The target was single-stranded DNA-binding protein from Novosphingobium.

Target sequence: MNKVFLSGRITSDITRFGTDTKGGVSFSLVTSRPVIKDGQVVKGEDGYPETYDQFHTIKAFNGLAKSIANHKKKGDKLLVTGEIRYTKNEKDGRTFYNTDIVADEIEFL

Starting minibinder sequence: DLLEELRRLIDQAMDLLFEFEEGPSEELIQQLNQVFAQIAQIMDQLYAEIEANEDEPDGEEAEEEAEEIFWQFFSLYFQFQRAEYEYEQSQ

Co-folded model of the target and the binder:
């Protein structure tokens, strides 16, 4: 079983390719945890909790991609269900490693 | 052809991204944004051609190639976004 559940905020413009029926979208989603120090939540300058942020690359295809692109934008909340996928790109002996989330379901929050 | 142009632009993006990782700058951010914008535009054209020719004998092969380029592009694009975020935090 390869299943991932992420609830977070869209942190990038949603890049869309293709047509309504063949194509995809990609965007960055942040999930956040409060920073805890000495058993207490650390607060930032604005009085809100500081967070550990983790950024996830989300990819979606076809009808799901259309739904996201038409209804969501940077800053919006989203629940993503999908699977984790590892990729790499190589050039001239150097390698880029990436971890991607391929969405199979979304829930607008 | 669109696939050849995409591969060329992806190669260019990789070179710029390696350079950005070695020495981040606002100039490299602008260049990377421009290259990724060109890739995005050509990807739109490619998917439109795939849909128009889906009944062609080589349509499935063209879709598979586009999917591979799509994976490669987004891997590089989000590598750039993470690096840009870190650079902006250091400013």

All structures and binding effects described here were predicted by computation, not measured.

## Design 1

The binder received Y to W at position 47 and W to D at position 71. The starting design could not be placed reliably on the target, so its contacts were unknown. Versus the start, this variant was predicted to bind about equally well. It too lacked a reliable placement, and the start remained the current lead.

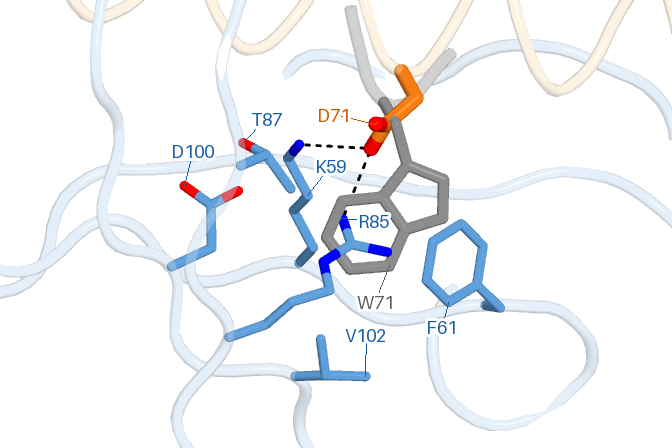
W to D at position 71 (old side chain gray, new orange), with target K59, R85 and D100 in blue. Dashes in these pictures mark polar contacts in a single prediction; the discussion ignores those that don't recur across predictions.

## Design 2

Helix 3, its contacts still undefined, received S to K at position 75 and Y to T at position 77. Binding was expected to decrease, and no dependable model of the complex explained why.

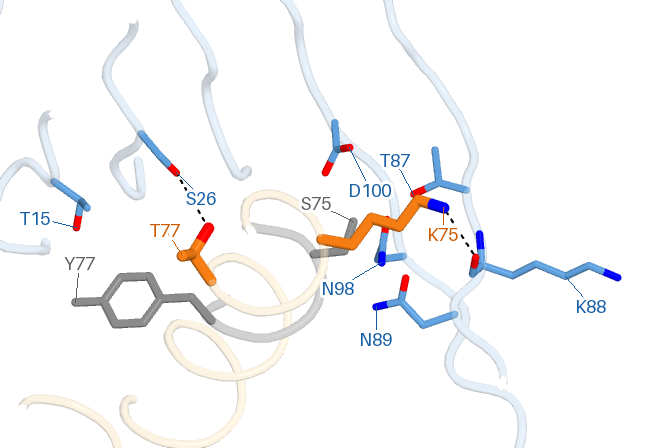
The replacements at positions 75 and 77, with target S26, T87 and N98.

## Design 3

The sole replacement, W to M at position 71, greatly boosted predicted affinity and gave a new lead. The binder now had a defined placement, with M71 against target K59, R85, D100 and V102. Flexible, uncharged methionine probably fitted where neither bulky tryptophan nor short, charged aspartate did.

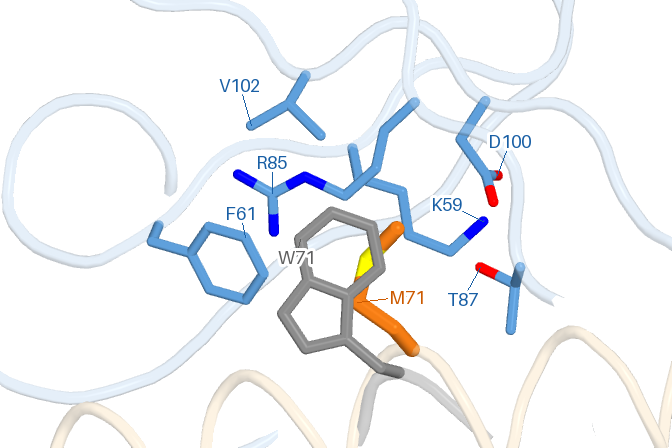
W to M at position 71, with target K59, R85, D100 and V102.

## Design 4

Helix 2 received Y to W at position 47 and E to I at position 51. Y47 had touched target G18, K22 and G23, while E51 hydrogen-bonded to target T19 and T21. Versus the current lead, the design was predicted to bind far worse. Its placement became uncertain, perhaps because tryptophan crowded the target loop or isoleucine could not supply those bonds.

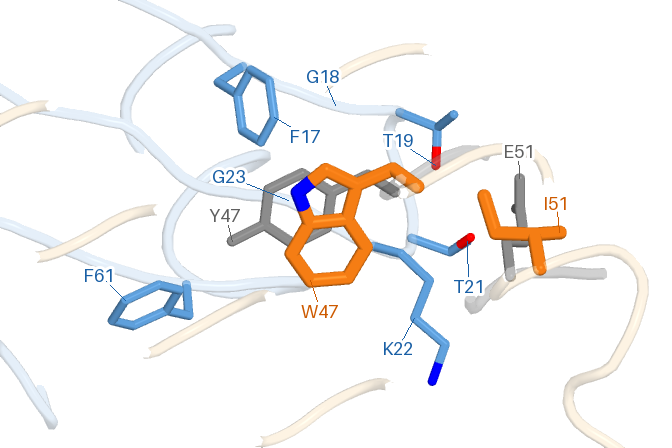
The replacements at positions 47 and 51, with target G18, T19, T21 and K22.

## Design 5

This design combined M to Y at position 14, E to P at position 51 and E to L at position 63. On the target, M14 had touched K91, E51 had bonded to T19 and T21, and E63 had salt-bridged K22. Binding was expected to fall sharply. No reliable complex emerged; lost polar contacts or a proline-distorted helix could have contributed.

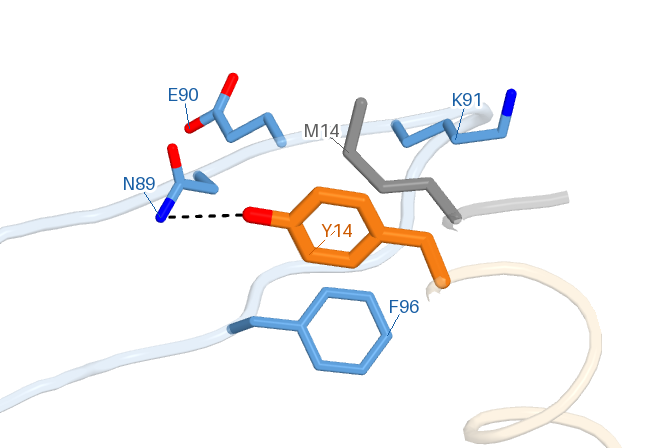
M to Y at position 14, with target N89, K91 and F96.

## Design 6

E to R at position 22 altered a salt-bridge partner of target R94, and L to K at position 76 altered a neighbour of target N89 and F96. The pair compromised predicted affinity. R22 made no lasting contact, and K76 kept only F96. Both positive charges plausibly suited this patch poorly.

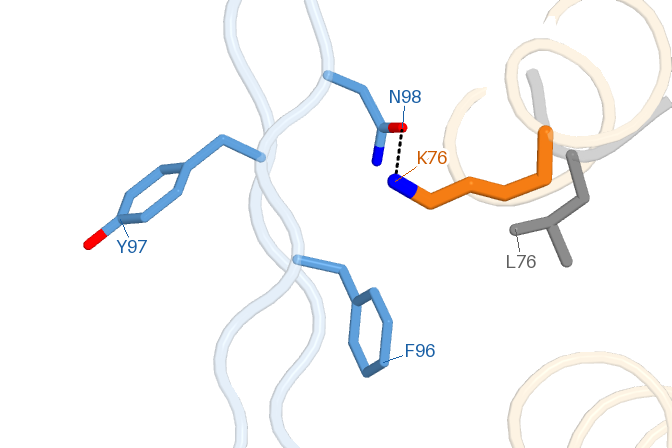
L to K at position 76, with target F96 and N98 and the old binder overlaid on the new pose.

## Design 7

Helix 3 received Q to R at position 72 and Q to N at position 79. The glutamines had touched target N89 and F96, respectively. The design was predicted to bind far better and became the current lead. R72 kept a hydrogen bond to target N89, added a backbone bond with it and reached T87, while N79 bonded to target N98. Either might have anchored the helix to these strands.

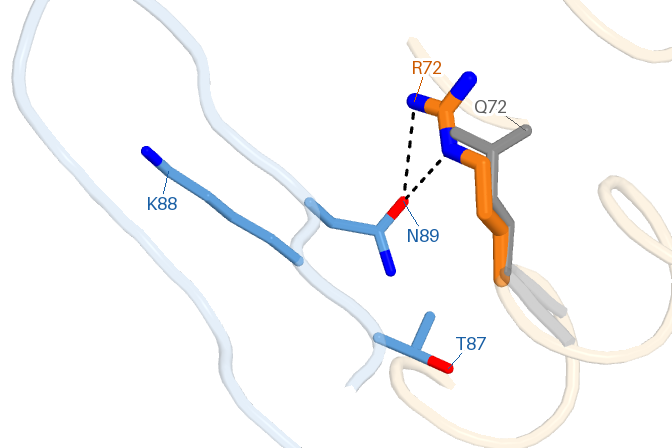
Q to R at position 72, with target T87, K88 and N89.

## Design 8

Y to F at position 47, beside target G18, K22 and G23, accompanied F to M at position 74, beside target T15, F17, S26 and K59. Binding was expected to increase, and both were retained. Each kept its partners, and F47 also reached target F17. Losing the hydroxyl may have let the rings meet, although the replacements were not tested separately.

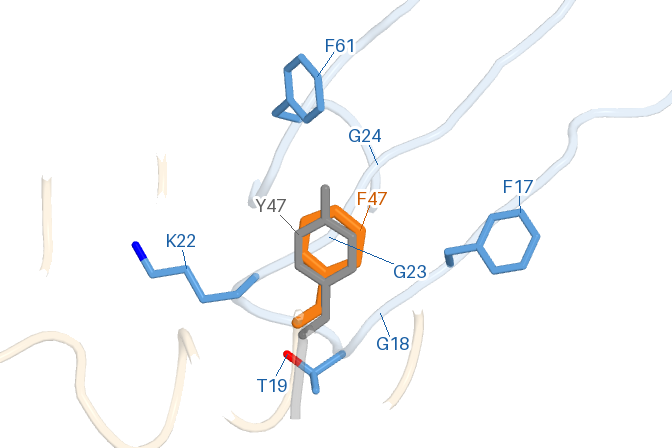
Y to F at position 47, with target F17, G18, K22 and G23.

## Design 9

The replacements were E to D at position 51 and S to H at position 75. E51 had hydrogen-bonded to target T19 and T21, and S75 to target N98. Modelled affinity suffered. D51 kept its partners and H75 added a bond to target D100, but binder N79 lost its bond to N98. The larger histidine possibly disturbed its neighbours.

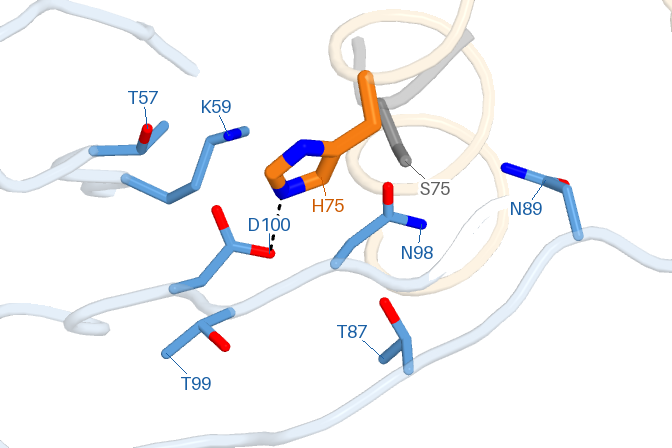
S to H at position 75, with target T57, N98 and D100.

## Design 10

F to Y at position 78 changed a ring that only grazed target N98. Versus the current lead, the design was predicted to bind about equally well, and it was not adopted. Tyrosine merely brushed target T57 and N98, suggesting that neither ring contributed much.

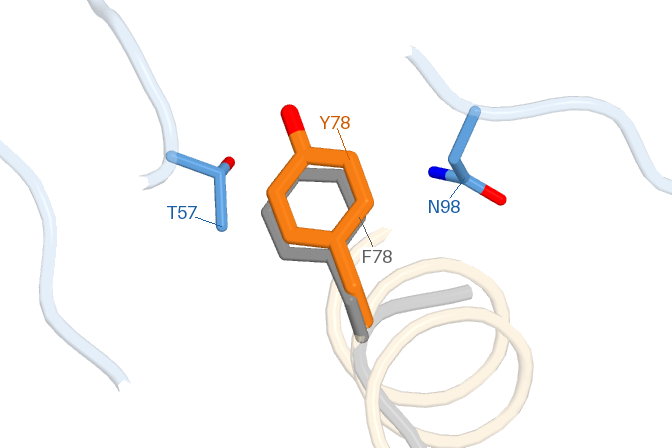
F to Y at position 78, with target T57 and N98.

## Design 11

F to Y at position 47 and R to Q at position 72 restored two starting residues, at sites touching target F17 and N89, respectively. Binding was expected to decrease greatly. Y47 lost F17, and Q72 kept a hydrogen bond to N89 but lost the backbone bond and packing. At least one of F47 and R72 therefore appeared important.

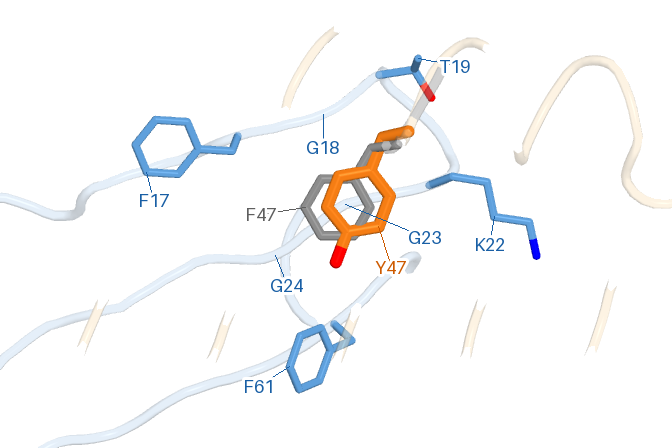
F to Y at position 47, with target F17, G18 and K22.

## Design 12

This design paired D to R at position 44 with F to M at position 70. D44 had bonded to the target's G18 backbone, and F70 had rested against target F17, G24, V25, K59 and F61. The pair weakened predicted affinity. R44 lost the bond, M70 touched only F17, G23 and F61, and binder M43 and F47 left F17, suggesting a loosened hydrophobic cluster.

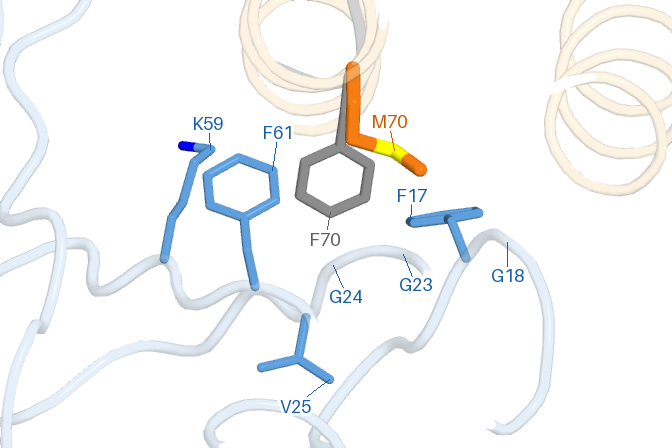
F to M at position 70, with target F17, V25 and F61.

## Design 13

The binder received M to T at position 14, D to E at position 15 and F to E at position 78. M14 and D15 had contacted target K91, while F78 skimmed target N98. The design was predicted to bind better and became the current lead. T14 reached target F96, E15 lacked aspartate's salt bridge to K91, and E78 bonded to target S26 and salt-bridged K59. These gains may together have outweighed repulsion between E78 and target D100.

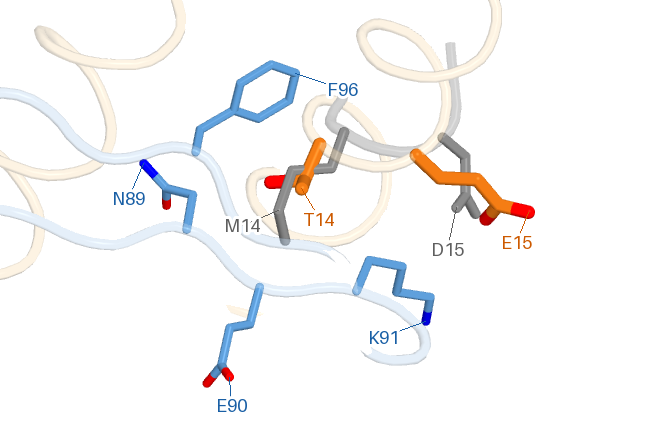
The replacements at positions 14 and 15, with target N89, K91 and F96.

## Design 14

The replacements were I to Y at position 50, E to N at position 67 and F to L at position 73. The old residues had touched target K22, F61 and F17, respectively. Binding was expected to drop steeply. All three contacts survived, leaving the size of the loss poorly explained, although binder F47 lost target F17 and binder R72 lost target T87.

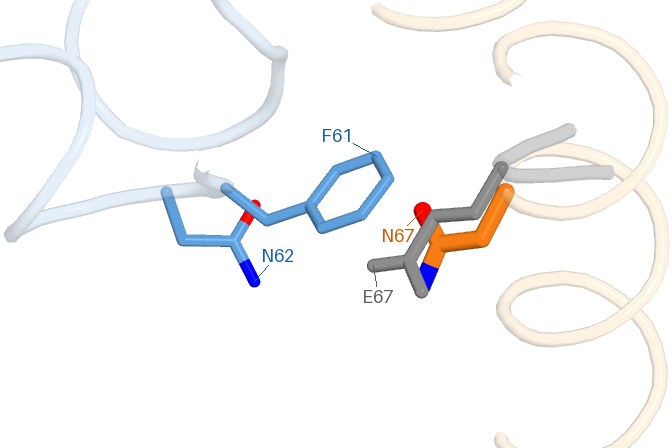
E to N at position 67, with target F61 and N62.

## Design 15

F to L at position 18, beside target R94, T95 and F96, accompanied A to R at position 40, beside target F17. Together they compromised computed affinity. L18 exchanged T95 for target K91, while R40 kept F17 but binder M43 lost it. Either removing the ring or adding a bulky charge might have impaired packing.

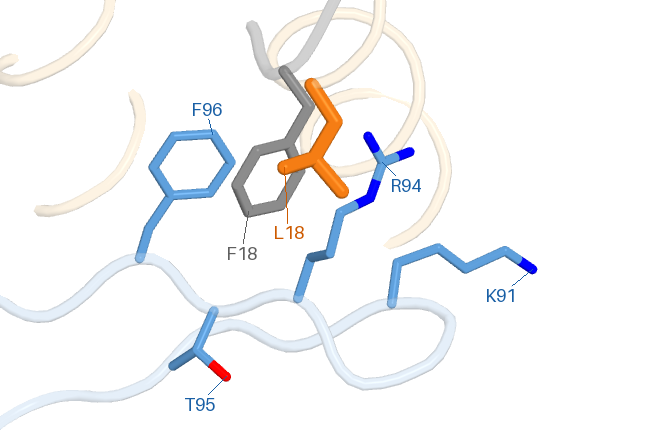
F to L at position 18, with target R94, T95 and F96.

## Design 16

E to D at position 54 shortened a loop residue salt-bridged to target K22, and E to Q at position 67 neutralised a neighbour of target F61. Predicted binding roughly matched that of the current lead, which was kept. Both contacts persisted, suggesting tolerance of these conservative replacements.

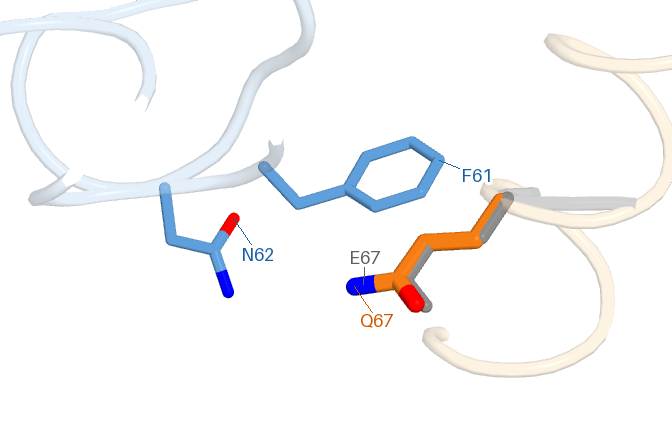
E to Q at position 67, with target F61 and N62.

## Design 17

The binder received D to M at position 44 and F to V at position 70. D44 had bonded to target G18, and F70 had covered target F17, G24, V25 and F61. Binding was expected to decrease greatly. M44 lost the hydrogen bond, and V70 reached only F61, probably being too small to span the patch.

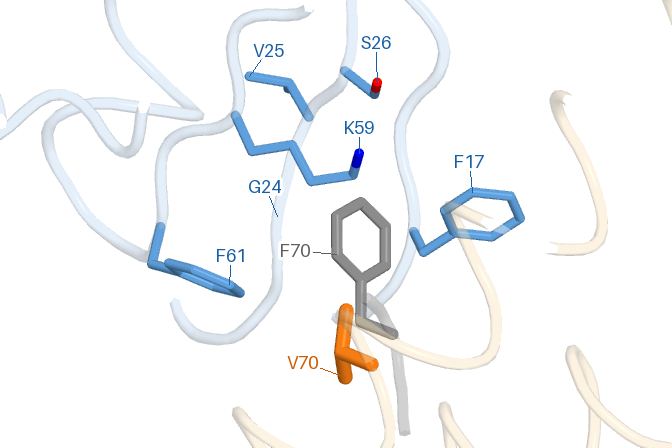
F to V at position 70, with target F17, G24, V25 and F61.

## What the target favoured

Design 13 was the best overall, predicted to bind far better than the start. It carried the replacement residues T14, E15, F47, M71, R72, M74, E78 and N79.

Final sequence: DLLEELRRLIDQATELLFEFEEGPSEELIQQLNQVFAQIAQIMDQLFAEIEANEDEPDGEEAEEEAEEIFMRFMSLYENFQRAEYEYEQSQ

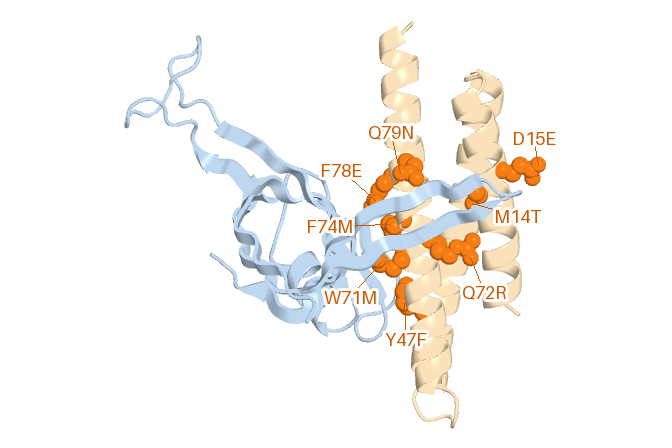
The final complex, with the target pale blue, the binder pale orange and side chains differing from the start as orange spheres.

The predictions favoured flexible methionine at binder position 71, the only gain traced to a single replacement. Grouped replacements supported a hydrophobic cluster of binder F47, F70, F73 and M74 around target F17, with binder F18 and L76 against target F96.

Around these patches, the favoured designs offered matched polar partners: binder E22, E63 and E78 for target R94, K22 and K59, respectively, and hydrogen bonds from binder D44 to G18, E51 to T19 and T21, R72 to N89, and N79 to N98.

The predictions disfavoured combinations that shrank the aromatic residues at binder positions 18, 70 or 73, enlarged S75, replaced E51, or put positive charge at positions 22, 40, 44 or 76.